# Side-chain swaps in a nanobody designed against a PadR family regulator

The target is a PadR family transcriptional regulator from Pseudonocardia.

Target sequence: MMRSYVQAHLDLLLLAAIRAEPGDGAAVIRHLRERSGGKFAPSSQRVYAALHHLERNRLVERYPEPRRYTLTNSGRRSLEMKRKELDSFVAGVHAVLGQGGAKARPTRAPAASPGSRSPRRG

Starting nanobody, numbered sequentially along the chain: QVQLQESGGGLVQAGGSLRLSCAASGSTYPIYYMGWYRQAPGKQREFVAISGSWRTHYAGSVKGRFTISRDNAKNTVYLQMNSLEPEDTAVYYCNVEDALGDYWGQGTQVTVSA

Structure prediction before any mutation:
Amino acid sequence: MMRSYVQAHLDLLLLAAIRAEPGDGAAVIRHLRERSGGKFAPSSQRVYAALHHLERNRLVERYPEPRRYTLTNSGRRSLEMKRKELDSFVAGVHAVLGQGGAKARPTRAPAASPGSRSPRRG
Amino acid sequence: QVQLQESGGGLVQAGGSLRLSCAASGSTYPIYYMGWYRQAPGKQREFVAISGSWRTHYAGSVKGRFTISRDNAKNTVYLQMNSLEPEDTAVYYCNVEDALGDYWGQGTQVTVSA
């Protein structure tokens, strides 16, 4: 089980779940479990503590009726930044593992657009 | 396991003020949210006010007249109710939330006479 990876990225996962489906803490937990095929099942205690941390940092707002979390503008920016950071990390892991090696390297120069000439193409 | 002690209710004339208190004890986790709901006879319980970490929310019917505040060192929430109207007559319930769930007080009666 990858509990430590889920915990390390819990803020990203919560922000994503709230953007997709604003709701209470139970709805956020259900969203993570369902969308991950059961792989992401953090405890309620960890989720509620993390939601409070996000709220203290003004990344989410908690409304009272119905009880639900929504992203603030800062929360949306944080989500996008965290997403980019994760994408960069995953790309780096793949490069180290050699999965990028499945992409064929050109054996010749690309089509004769002068390497930088954008056909317009192009 | 969390115990709530409400106080401050009573009878008051329209235009008067009351201050409600609710002290939480027995929690082993931080109290994240504290707030107030009310229920008038024959009506559903309705939201009044809640204090989060950086923002408070009020029901539209009480905004400008009621002020919620909290003392985190005492785990106590207050509701200052000014300019009371007969329509504010209800049982007022404290509600708190920690990492394990939420908890409700037994209620305190507020009666506003014309």

All structures and statements about binding here come from computation, and none from experiment.

Round 1. The starting nanobody, which serves as the template until bettered, receives Y32→F and W54→G. In CDR1, Y32 rests against target Y48, A49 and H52; in CDR2, W54 hydrogen-bonds to the target E55 backbone and contacts E55, R56, R58 and E61. The pair is predicted to impair binding severely. No reliable complex emerges, plausibly because the large indole is gone, although the swaps are not tested separately.

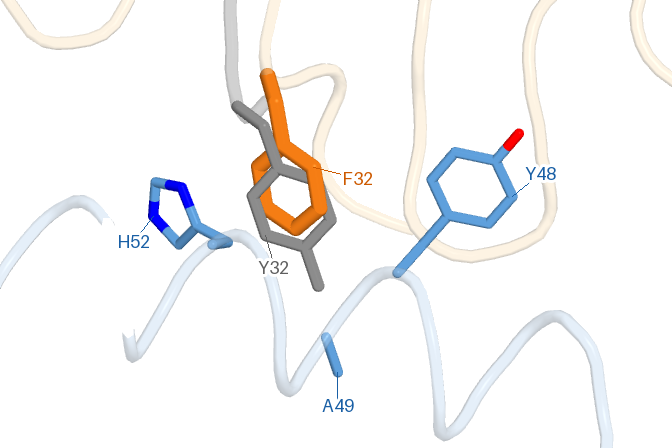
Y32→F beside target Y48, A49 and H52, with the old side chain gray, the new one orange and target residues blue. Each close-up shows one of several predicted models, with close polar atoms joined by dashes; only those that persist from model to model count as bonds in the text.

Round 2. H57→Y replaces a CDR2 histidine that contacts target E61, Y63 and P64 and hydrogen-bonds to the R62 backbone. The swap is predicted to be tolerated, with no clear gain, and the template stays. Tyrosine keeps only the Y63 and P64 contacts, suggesting that either ring can cover this patch.

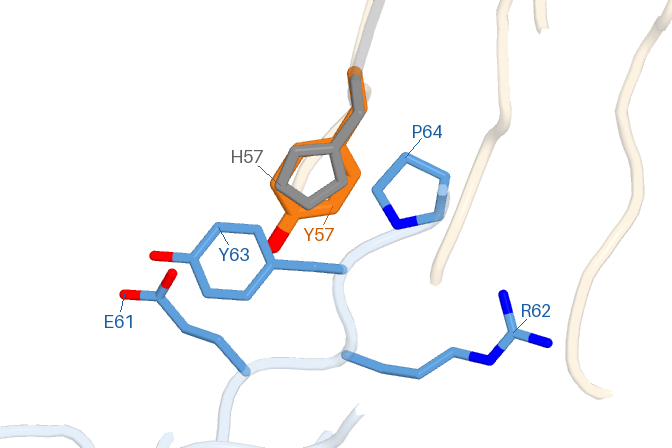
H57→Y beside target E61, R62, Y63 and P64.

Round 3. Y29→H alters a CDR1 residue that lies against target Q45 and hydrogen-bonds to it. This is predicted to improve binding, and H29 enters the template. The smaller ring only grazes Q45, so the contacts do not explain the gain.

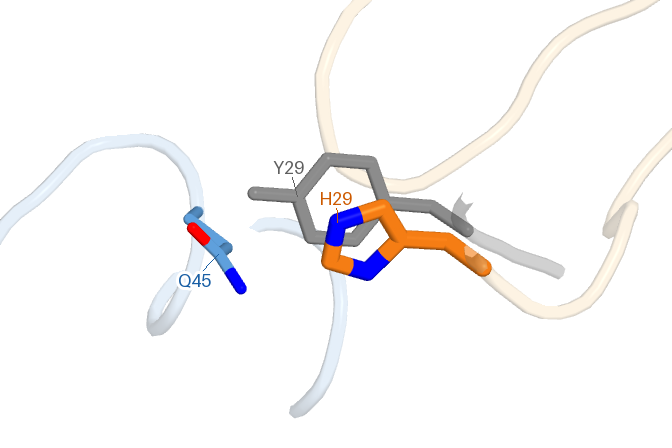
Y29→H near target Q45.

Round 4. W54→K replaces the tryptophan, which now hydrogen-bonds to the backbone and side chain of target E55 and lies across E55, R58, E61 and T72. The swap is predicted to be highly damaging. The nanobody has no dependable placement, suggesting that a flexible cation cannot replace the broad ring, even near glutamates.

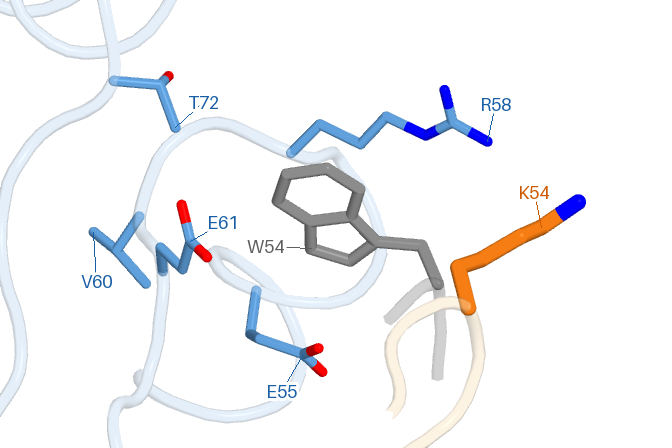
W54→K, overlaid on the template's pose, with target E55, R58, E61 and T72.

Round 5. A99→T enlarges a CDR3 alanine that touches target Q45. It is predicted to impair binding. Threonine still reaches Q45, but binder Y32 loses target A49 and binder S53 loses target R56. The branched side chain may nudge the other loops out of position.

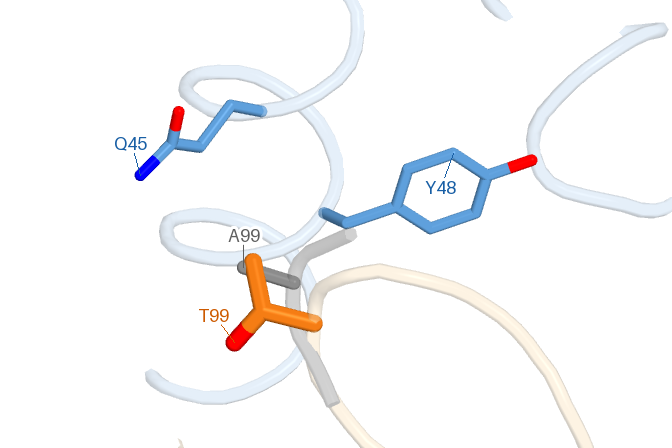
A99→T beside target Q45 and Y48.

Round 6. S53→Y changes a CDR2 serine that contacts target R56 and uses both backbone and hydroxyl to hydrogen-bond to target E55. The change is predicted to be damaging. Tyrosine merely brushes target H52, and binder W54 gains R56 but loses E61 and its bond to the E55 backbone. The ring is probably too bulky for the serine's place.

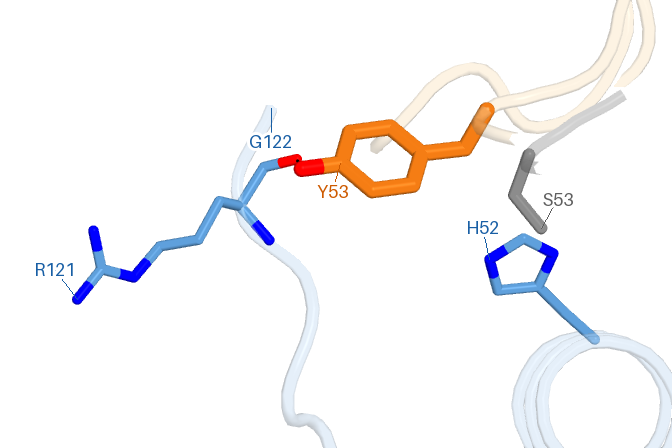
S53→Y, with the template overlaid on the new pose, near target H52, R121 and G122.

Round 7. Y32→Q replaces the ring resting on target A49 and H52. This swap is predicted to improve binding greatly and joins the template. Glutamine stays against H52 and hydrogen-bonds to its backbone and to target E55 and R56. Binder E97 also gains a bond to H52, and binder A99 meets A49. A slender amide that both donates and accepts hydrogen bonds appears to suit this polar helix face better than a ring.

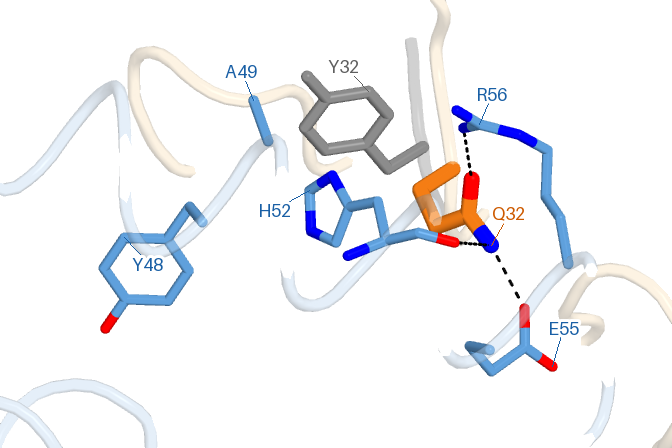
Y32→Q with target Y48, A49, H52, E55 and R56.

Round 8. G52→R and S53→H alter adjacent CDR2 residues: the glycine skims target E55, while the serine bonds to E55 and touches R56. Together they are predicted to be very damaging. No credible binding mode results. Crowding is a likely cause, consistent with round 6, though either swap could be responsible.

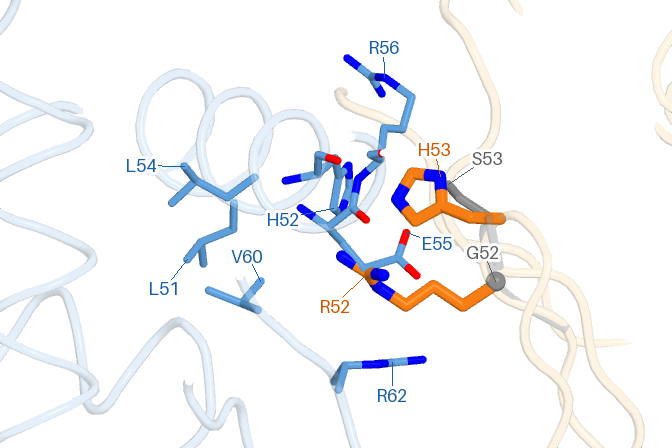
G52→R and S53→H, overlaid on the template's pose, near target H52, E55, R56 and R62.

Round 9. I50→V is combined with H57→Y. The isoleucine scarcely reaches target R62 and P64, and the histidine now contacts target Y63 and P64. The combination is predicted to be advantageous, and both swaps are carried forward. V50 sits against P64, while Y57 hydrogen-bonds to target E61 and covers R62, Y63 and P64. Binder Y33, S53 and N95 gain bonds to target Y69, the E55 backbone and R67, respectively. Since tyrosine alone was neutral earlier, the gain may reflect valine, the pairing or the altered template.

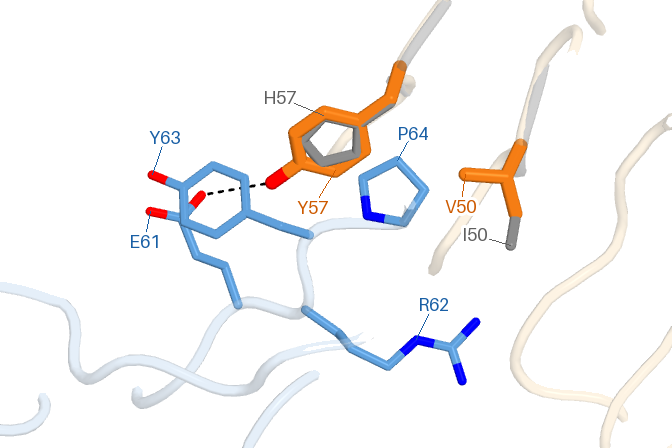
I50→V and H57→Y beside target E61, R62, Y63 and P64.

Round 10. Y33→N accompanies L100→I. In CDR1, Y33 lies against target E55 and R62 and hydrogen-bonds to Y69; in CDR3, L100 touches target Q45. These swaps are predicted to impair binding. I100 keeps Q45, but N33 retains only R62, and binder S53 loses its bonds to E55. Despite new contacts elsewhere, shortening residue 33 seems costly, though its effect is not isolated.

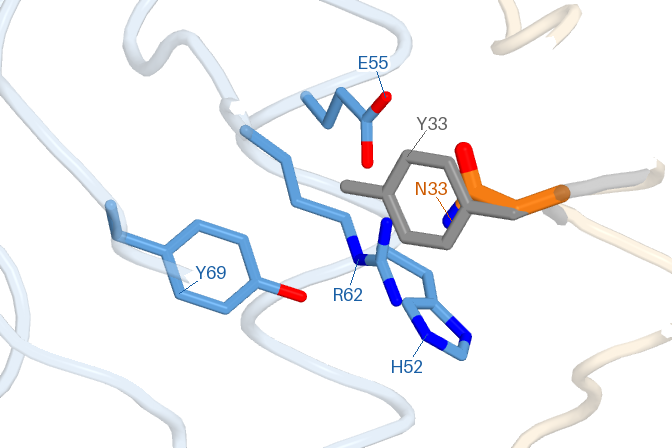
Y33→N among target H52, E55, R62 and Y69.

Round 11. Q32→Y and W54→Y replace the glutamine bonded to target H52, E55 and R56 and the tryptophan spanning target E55, R58, E61 and T72. The result is predicted to be strongly damaging. Y32 rests on target Y48, A49 and H52 without hydrogen bonds, and Y54 keeps only R58. Both swaps probably weaken the network around E55.

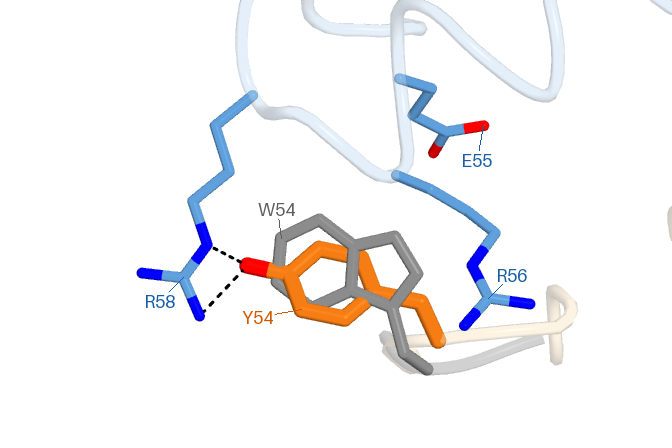
W54→Y, with the template overlaid on the new pose, near target E55, R56 and R58.

Round 12. R55→V is paired with E97→D. Binder R55 forms a salt bridge with target E61, while E97 in CDR3 bridges target R62 and R67 and hydrogen-bonds to H52. The pair is predicted to impair binding sharply. The complex cannot be modelled with confidence. Valine's lack of charge, aspartate's shorter reach or both may be responsible.

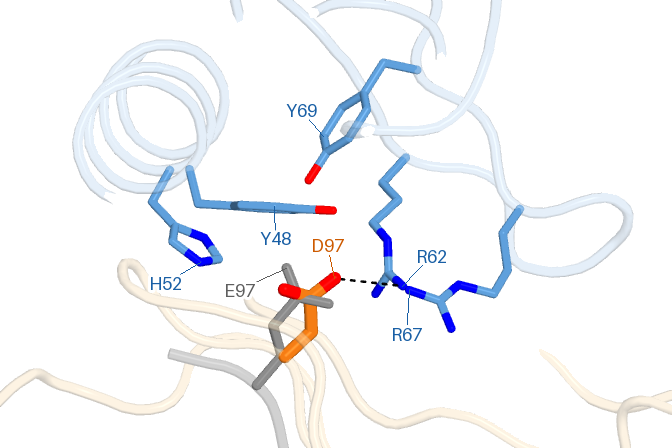
E97→D near target H52, R62 and R67.

Round 13. G52→D and Y57→W change the glycine next to target E55 and the tyrosine lying along target E61 to P64. This variant is predicted to be severely damaging, and it yields no trustworthy pose. Aspartate could repel E55, or tryptophan could overfill the tyrosine's site.

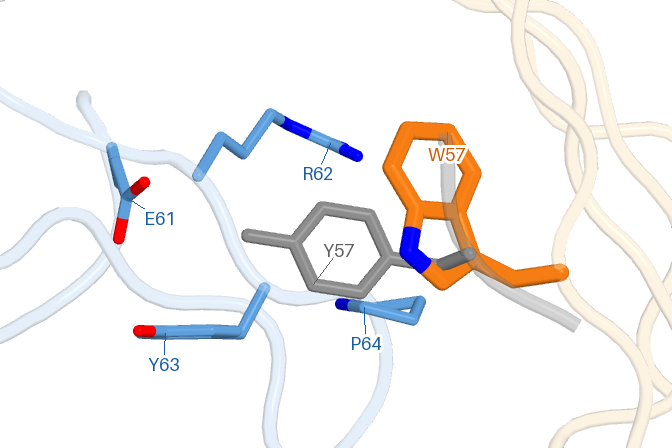
Y57→W beside target E61, R62, Y63 and P64.

Round 14. Q32→F and W54→G replace two side chains that hydrogen-bond to target E55, the first also resting on H52 and the second on R58, E61 and T72. They are predicted to impair binding heavily. As in round 1, no convincing complex forms, perhaps because neither replacement offers side-chain hydrogen bonds and glycine leaves the indole's site empty.

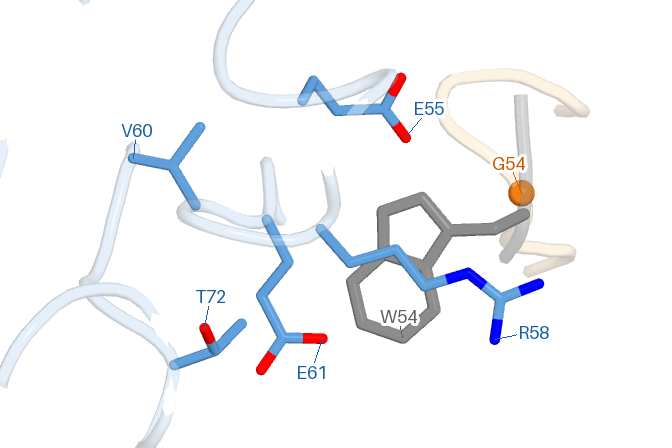
W54→G, overlaid on the template's pose, with target E55, R58, E61 and T72.

Round 15. D98→Y alters a CDR3 aspartate in marginal contact with target H52. The swap is predicted to be highly damaging. Tyrosine hardly reaches target Y48, while binder Q32 loses its bonds to target R56 and the H52 backbone, and binder H29 loses a bond it now makes to target Q45. D98 may therefore help shape the loop despite its slight direct contact.

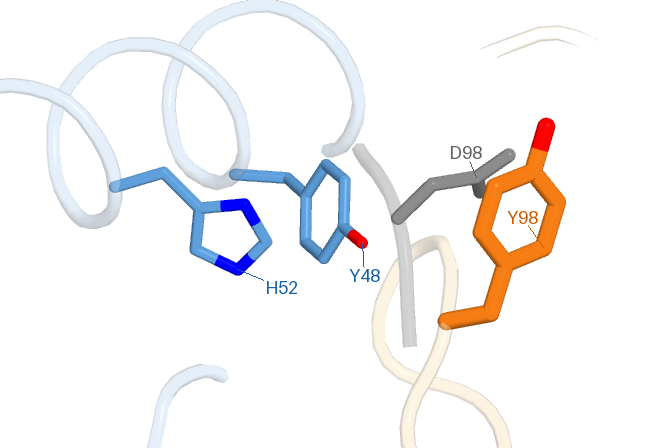
D98→Y near target Y48 and H52.

Round 16. Y57→P and E97→Y replace the ring along target E61 to P64 and the carboxylate engaging target H52, R62 and R67. Jointly they are predicted to impair binding greatly. The nanobody's placement becomes uncertain. Proline may distort the backbone, and tyrosine cannot form the salt bridges, but their shares are unknown.

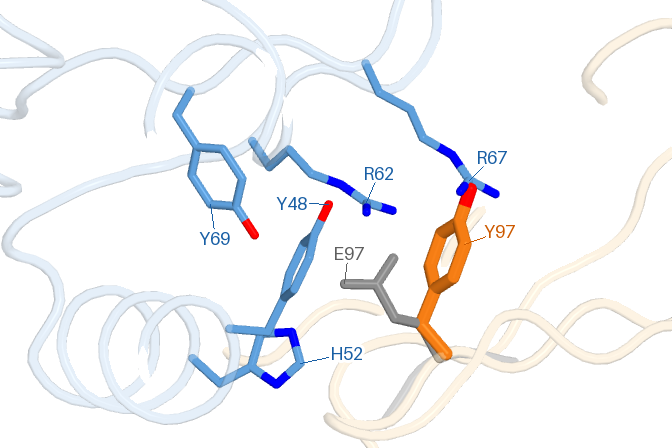
E97→Y, overlaid on the template's pose, near target H52, R62 and R67.

Round 17. E97→R reverses the charge that faces target H52, R62 and R67. It is predicted to be very damaging. Arginine lies against target Y48 and close to the like-charged R62, and binder Q32 loses its bonds to target H52, E55 and R56. New hydrogen bonds elsewhere do not compensate. Lost salt bridges and repulsion are the likely causes.

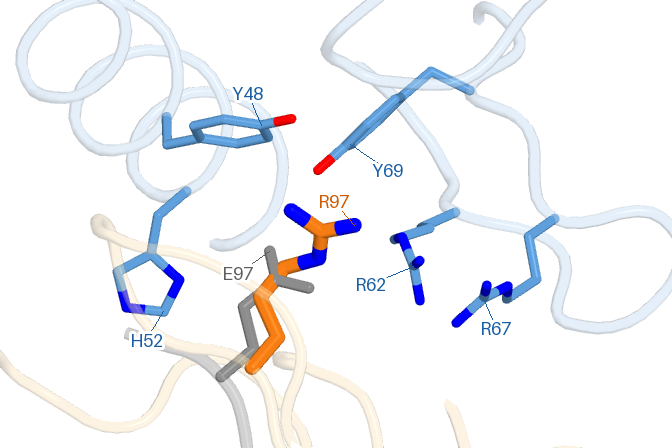
E97→R among target Y48, H52, R62 and R67.

The best design is the template from round 9, carrying Y29→H, Y32→Q, I50→V and H57→Y. It is predicted to bind far better than the starting nanobody, and its interface is modelled with confidence.

Final sequence: QVQLQESGGGLVQAGGSLRLSCAASGSTHPIQYMGWYRQAPGKQREFVAVSGSWRTYYAGSVKGRFTISRDNAKNTVYLQMNSLEPEDTAVYYCNVEDALGDYWGQGTQVTVSA

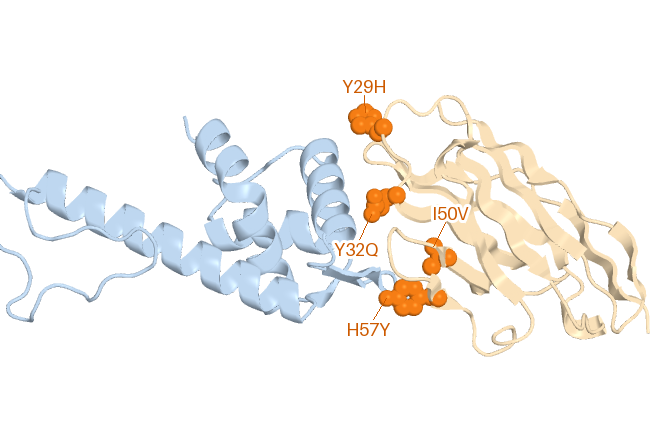
The final complex, with the target pale blue, the binder pale orange and side chains that differ from the start as orange spheres.

The predictions favor a binder that surrounds target E55 with hydrogen bonds and matches the neighboring charges. On the helix, this means glutamine rather than a ring at binder position 32, a small serine at 53 and tryptophan at 54, with Y33 reaching across to target R62 and Y69. Target R62 and R67 call for glutamate at binder position 97, supported at R67 by binder N95 and D102. Along target E61 to P64, binder R55 supplies a salt bridge, while F47, V50 and Y57 gather around the proline. Histidine is preferred to tyrosine at binder position 29, near target Q45, for reasons that remain unclear.

The predictions disfavor added bulk at binder positions 53, 98 and 99, and a positive charge at 97. Every variant that replaces binder W54 or E97 fares far worse, as do those that enlarge G52, although that glycine is only changed alongside other residues.